# Reading a minibinder interface on an IrrE N-terminal-like domain-containing protein

Target, an IrrE N-terminal-like domain-containing protein or one domain of it: MKDNIKQHALDLVKEHGTNNPFKIAKERNIELIFEDLQHIYGYYHYCRRVQLIHINCTLEEFYQLYVCAHELGHAVRHPEEDTAFLNKQTLFSTDKLEVEANTFAVELLMPDDEVYHYLRSGYTIEQIASVYGVPKRFMKYKTFNF

Starting minibinder, 78 residues: MPTPEDRHLLADLRAIIRIARNPSVLSERVIDLMQGVVDEAAAHRSSDPEARREIEEGIVELERLVEVARARRRRAEQ

Here is the predicted structure of the unmutated complex.
């Protein structure tokens, strides 16, 4: 049983040989549905034993990557829970499940060794967040295994 | 009054119809899911007249969309 969100993300990277959430989702038989969701960035949906991640195809691909990582967090951490639509109003939600999904996304997308390299090169935390397309407010979720 | 089972099924129908209207070529797994929802909805019995009507309307629409999705997939595969 994995209670540590970061360790869960790292275990998936090890298992699948990549931190690309699109590739991980495909290898785990999670259906990726790209569609125009208007104001919704994405959402996770579990129906009749099928896991689906819905991603707004009108977002820039960089933001689609973050959205996929966030919804993958729901898919692996609480696969049968109903979760909120990810949108402008819920992005910074303090709801427990949304905080978990954002923490998972940050840890999945931002490998410790790469982030450490940027830090040693003089990058600020805000600059590093920008490199990975992660909202800077979520850098508080990033931790390091030392 | 609609039961929790009625509401759950209607939520599934609405979500799956939305996916089914996607103009892209859907995977066989998603098409099988769509058919599974049709079959389960057709077997469902509701005592609420409004829920019954909405479920029946959803079945008709989703059956049509399954056929559209299958045709789209056949064209893509030749």
């Amino acid at each position: 049983m994995k209670d540590n969100i970061k360790q869960h993300a790292l275990d998936l990277v090890k298992e699948h040989g990549t931190n690309n959430p699109f590739k991980i989702a495909k290898e785990r038989n999670i259906e990726l549905i790209f569609e125009d969701l208007q104001h919704i960035y994405g959402y996770y949906h579990y129906c009749r034993r099928v896991q689906l991640i819905h991603i707004n195809c009108t977002l820039e691909e960089f933001y689609q990557l973050y959205v996929c990582a966030h919804e993958l967090g729901h898919a692996v951490r609480h696969p049968e829970e109903d979760t909120a639509f990810l949108n402008k109003q819920t992005l910074f939600s303090t709801d427990k499940l949304e905080v978990e999904a954002n923490t998972f996304a940050v840890e999945l997308l931002m490998p410790d060794d790469e982030v450490y390299h940027y830090l040693r090169s003089g990058y600020t935390i805000e600059q590093i967040a920008s490199v990975y397309g992660v909202p800077k407010r979520f850098m508080k979720y990033k931790t390091f295994n030392f | 009054m609609p039961t929790p089972e009625d509401r759950h099924l209607l939520a599934d129908l609405r979500a799956i119809i939305r996916i089914a209207r996607n103009p892209s070529v859907l995977s066989e797994r998603v098409i099988d899911l769509m058919q599974g929802v049709v079959d389960e909805a057709a077997a469902h019995r509701s005592s609420d007249p409004e829920a019954r009507r909405e479920i029946e309307e959803g079945i008709v629409e989703l059956e049509r969309l399954v056929e559209v999705a299958r045709a789209r997939r056949r064209r893509a595969e030749q």

The site consists of target strands and neighboring loops. It offers acidic E31 and E35, basic R48, and packing surface around I33, H45, C47, V50, L52 and H54.

On the binder's first helix, D12 and I16 lie against target C47, R18 pairs with target E35, and I19 meets target H54. A loop supplies hydrogen bonds from binder N22 and S27, and the second helix runs from target E31 to R48. Every structure and outcome here comes from prediction rather than experiment.

## Trial 1

What does R18H, in the first helix, do to the starting design?

Result: The variant ranks higher and becomes the running best. Binder R18 forms a salt bridge with target E35 and a hydrogen bond to target Y43, whereas H18 both hydrogen-bonds to E35 and rests against it. A compact polar ring may fit here better than a long, flexible cation.

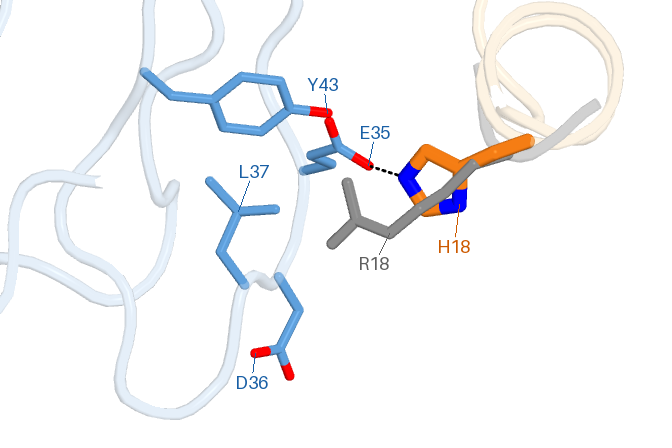
R18H near target E35 and Y43, with the old side chain gray, the new one orange and target residues blue. These views use one predicted model apiece and draw its polar contacts as dashes; the description keeps to bonds found in a majority of the models.

## Trial 2

How do A15S and I19Y fare together in the first helix?

Result: Computed binding goes down sharply, and both are discarded. Binder A15 grazes target H45 and I19 leans on target H54, but the variant cannot be placed reliably. Tyrosine may be too bulky, although the serine could also contribute.

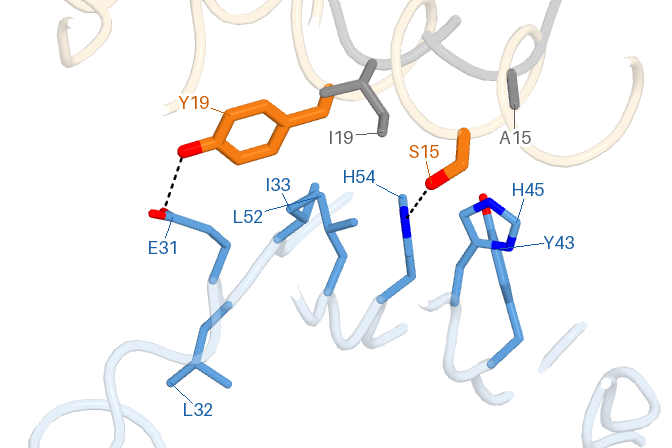
I19Y and A15S near target Y43, H45 and H54.

## Trial 3

What happens with two lysines, S27K in the loop and V30K in the second helix?

Result: The pair ranks far below the running best. Binder S27 hydrogen-bonds to target E31, and V30 sits against that glutamate. Lysines might seem natural partners for it, yet no dependable complex emerges. Crowding positive charges around binder R29 is one possible cause.

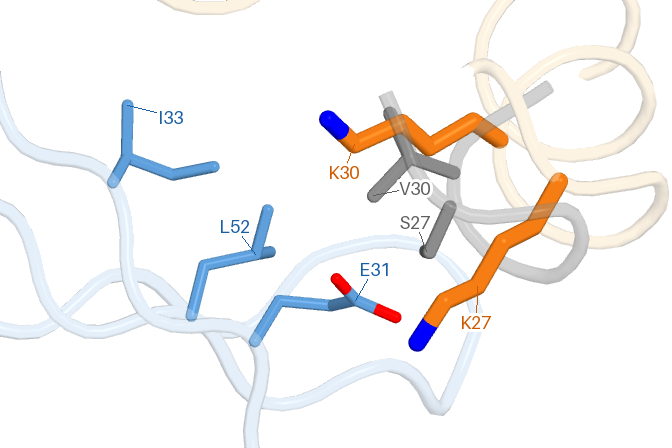
V30K and S27K near target E31, I33 and L52.

## Trial 4

What comes of enlarging two first-helix residues with D12E and I16Y?

Result: The combination is predicted to be very harmful and is dropped. In the running best, binder D12 forms a salt bridge with target R48 and I16 touches target C47. Larger side chains may not fit, but the variant's position is too uncertain to tell.

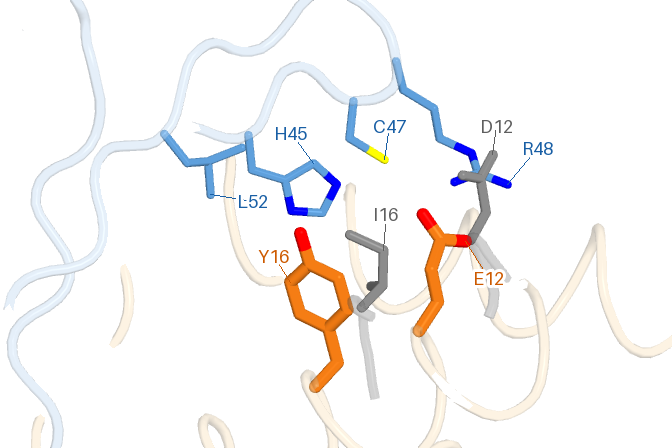
I16Y and D12E near target H45, C47 and R48.

## Trial 5

How does the loop respond to N22Q, which adds one methylene group?

Result: The mutation is computed to be strongly unfavorable, so the running best stands. Binder N22 hydrogen-bonds to the backbone of target F34. The variant has no trustworthy docked arrangement, so contacts cannot explain the drop.

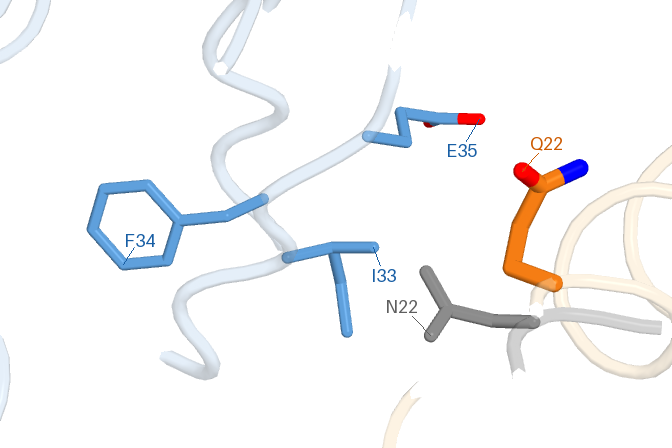
N22Q near target I33, F34 and E35.

## Trial 6

What follows from combining H8K and I19A in the first helix?

Result: Computed binding goes up markedly, and both mutations join the running best. Binder H8 has no lasting contact, while K8 reaches the backbone of target Y46 with a hydrogen bond. Binder position 19 gives up packing against target H54, and its backbone now hydrogen-bonds to target E35.

Binder D12 and I16 also gain contacts with target H45, suggesting that the helix settles differently. The smaller alanine, the lysine or both could be responsible.

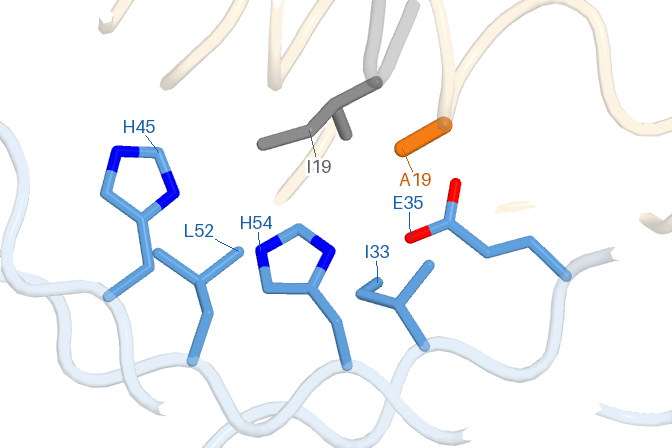
I19A near target E35, H45 and H54.

## Trial 7

What if N22Q is now paired with A11Y in the first helix?

Result: The pair is predicted to be beneficial and is carried forward. Where binder A11 makes no stable contact, Y11 lays its broad ring against target H45, D82 and F85. Binder Q22 rests on target E35 and hydrogen-bonds to the target backbone at D36 instead of F34.

N22Q alone ranks far lower in trial 5. Either the tyrosine outweighs a cost, or the altered first helix lets glutamine fit.

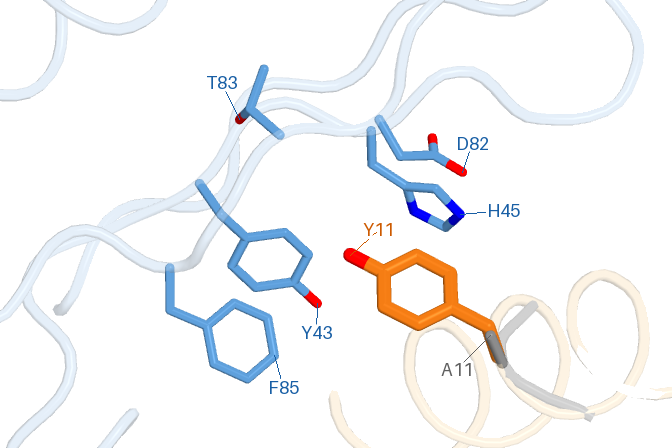
A11Y near target H45, D82 and F85.

## Trial 8

What is the effect of the reversal K8H together with R29D in the second helix?

Result: This design ranks lower, and neither mutation stays. Binder H8 touches target F85 but lacks the lysine's hydrogen bond to target Y46 and salt bridge with target D82. Binder D29 puts a negative charge beside target E31, where arginine forms a salt bridge. Both mutations plausibly weaken charge pairing.

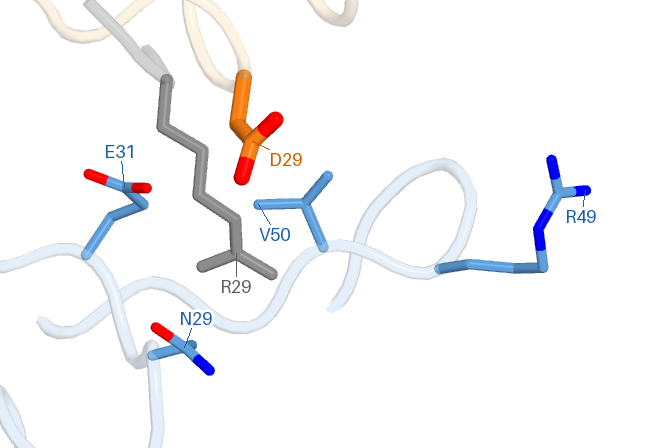
R29D near target N29 and E31.

## Trial 9

Where do Q22R in the loop and V37Q in the second helix leave the design?

Result: It ranks far lower and is set aside. Binder R22 lies against target I33, abandoning the glutamine's contacts with target E35 and D36, and binder H18 also loses its hydrogen bond to the D36 backbone. Binder Q37 keeps valine's contact with target R48 and adds C47. The losses point toward position 22 without isolating it.

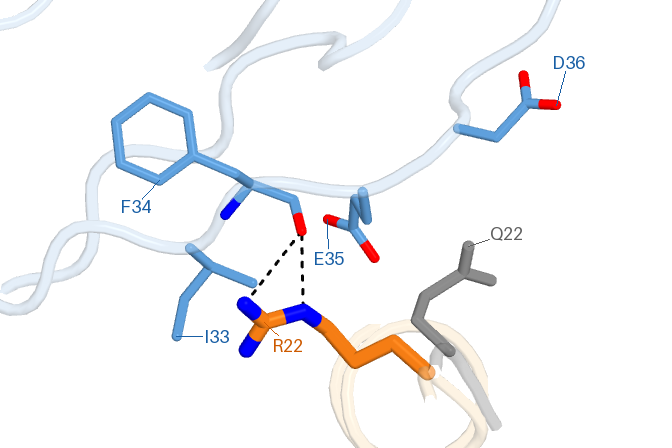
Q22R near target I33, E35 and D36.

## Trial 10

What does V30H do alone in the second helix?

Result: Computed binding goes down, so valine remains. Binder V30 touches both target E31 and I33. Histidine keeps only the latter contact, and binder R29 stops packing against E31. The larger ring seems to disturb the fit around this glutamate.

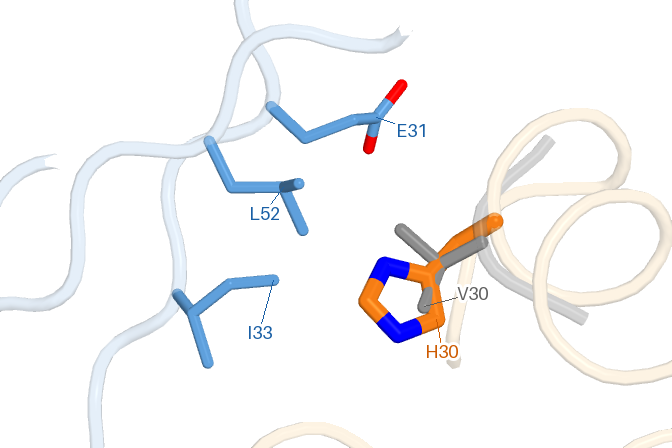
V30H near target E31, I33 and L52.

## Trial 11

How does one mutation in each helix, D12F with G36E, play out?

Result: The pair is predicted to be strongly deleterious and is not kept. Binder E36 adds a salt bridge with target R48, which glycine only skims. Binder F12 still touches target C47 but loses aspartate's hydrogen bond to target H45, while binder K8 and Y11 shed contacts too. Disruption of the first helix probably outweighs the new charge pair.

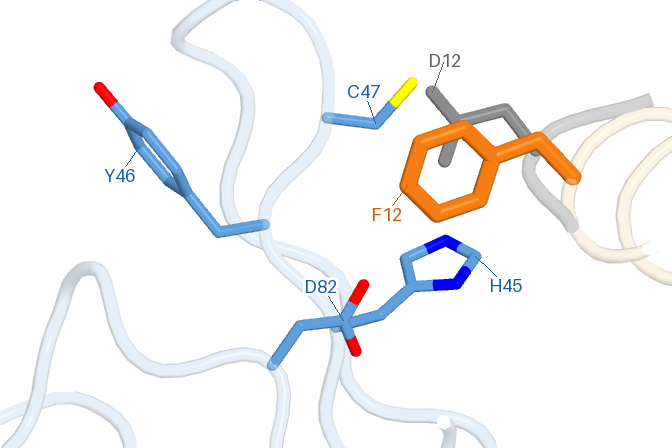
D12F near target H45, C47 and D82.

## Trial 12

What about two hydrophobic exchanges in the second helix, V30F and L33I?

Result: Together they are computed to be unfavorable, leaving the running best unchanged. Binder position 30 trades contact with target E31 for L52. Binder L33 spans target C47, R48, V50 and L52, whereas isoleucine reaches only V50. Branching closer to the backbone may suit this patch less well.

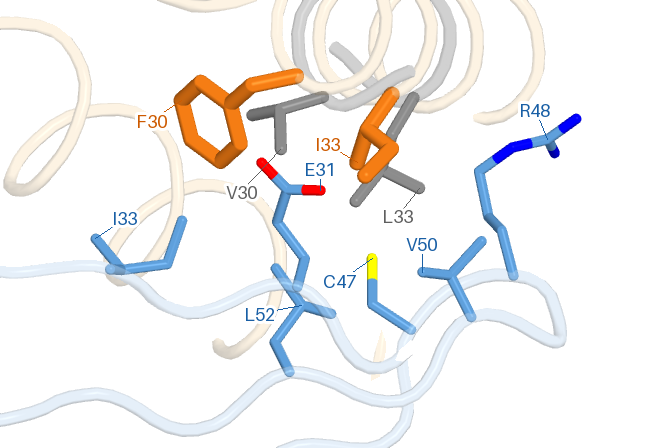
L33I and V30F near target I33, C47, V50 and L52.

## Trial 13

How does D12E behave alongside E40N in the second helix?

Result: The variant ranks much lower and is discarded. Binder E12 keeps its charge but loses the hydrogen bond to target H45, and binder K8 lets go of target Y46 and D82. Neutral N40 cannot replace the binder's salt bridge to target R48. Losses on either helix could account for the fall.

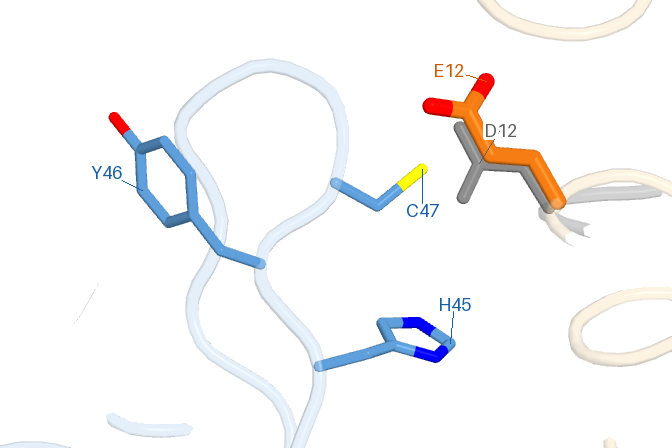
D12E near target H45, Y46 and C47.

## Trial 14

What happens when the second helix takes L33E and G36L?

Result: Computed binding drops steeply, and the running best holds. Binder E33 gives up most of leucine's packing and forms a salt bridge with target R49, which binder L36 only brushes. The whole binder shifts, and its K8 and Y11 lose contact with target D82. A charge at position 33 appears to be a poor substitute for hydrophobic contact.

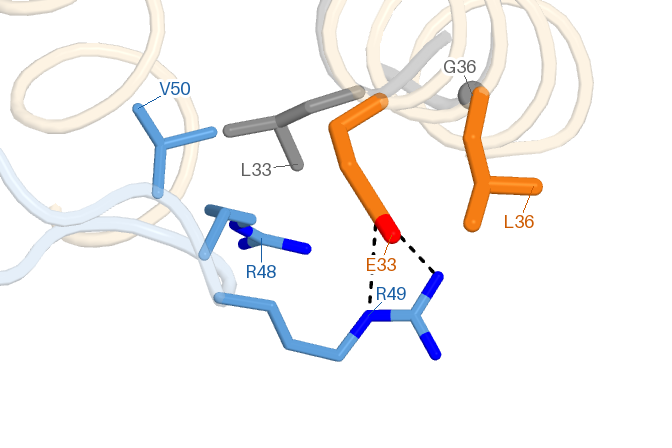
L33E and G36L near target R48, R49 and V50, with the old binder laid onto the new pose.

## Trial 15

How do A19P in the first helix and R29K in the second compare with the running best?

Result: They are predicted to be very harmful together, and neither is retained. Binder P19 loses alanine's backbone hydrogen bond to target E35, and binder H18 loses its hydrogen bonds to target E35 and D36. Proline lacks a backbone NH and may distort the helix. Binder K29 preserves the salt bridge with target E31, but not arginine's contacts with target N29.

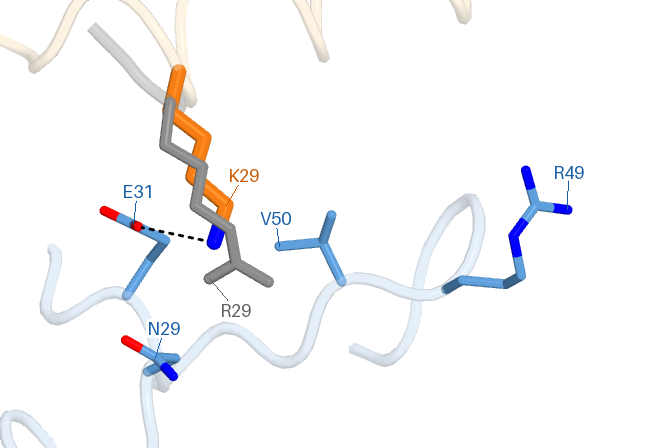
R29K near target N29, E31 and V50.

## Trial 16

What do two tyrosines, S27Y and R29Y, do where the loop meets the second helix?

Result: The design ranks far lower and is dropped. Binder Y27 loses serine's hydrogen bond to target E31 and finds no lasting partner. Binder Y29 hydrogen-bonds to E31 but cannot form a salt bridge. Binder Y11, V30 and L33 also lose some packing, perhaps because the rings unsettle the wider fit.

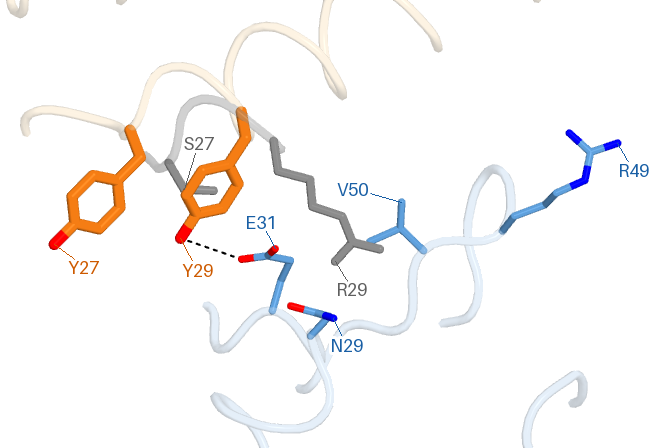
R29Y and S27Y near target N29 and E31.

## What the predictions favor

The overall best is the design from trial 7. It carries H8K, A11Y, R18H, I19A and N22Q, ranks far above the start, and has a confidently predicted interface.

Its sequence: MPTPEDRKLLYDLRAIIHAARQPSVLSERVIDLMQGVVDEAAAHRSSDPEARREIEEGIVELERLVEVARARRRRAEQ

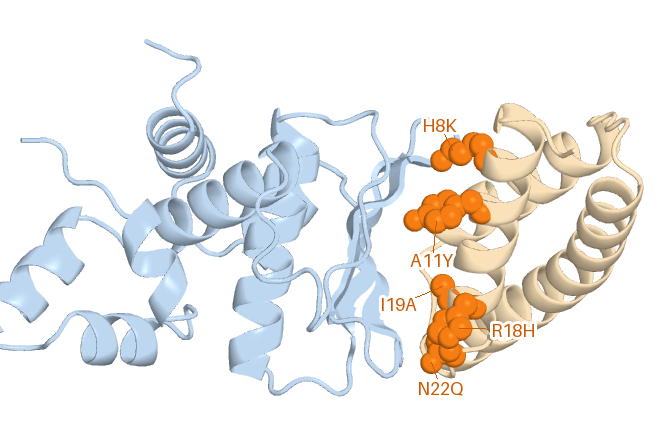
The whole final complex, with the target pale blue, the binder pale orange and side chains that differ from the start as orange spheres.

On the binder's first helix, the predictions favor lysine at 8 for target Y46 and D82, with an aromatic ring at 11, a short aspartate at 12 and isoleucine at 16 around target H45. Near target E35 and D36, they favor histidine at 18 and a small alanine at 19. Glutamine at 22 fits in this setting, though not in every background.

Around target E31, the preferred binder residues are a small hydrogen-bonding serine at 27, arginine at 29 and a compact valine at 30. Binder L33 covers the patch from target C47 to L52, while binder V37 and E40 meet target R48 with packing and opposite charge.

Most mutations come in pairs, so individual preferences remain inferences. With that caution, the predictions argue against larger side chains at binder positions 12, 27 and 30, tyrosine or proline at 19, negative charge at 29 or 33, and new salt bridges gained at the cost of existing contacts.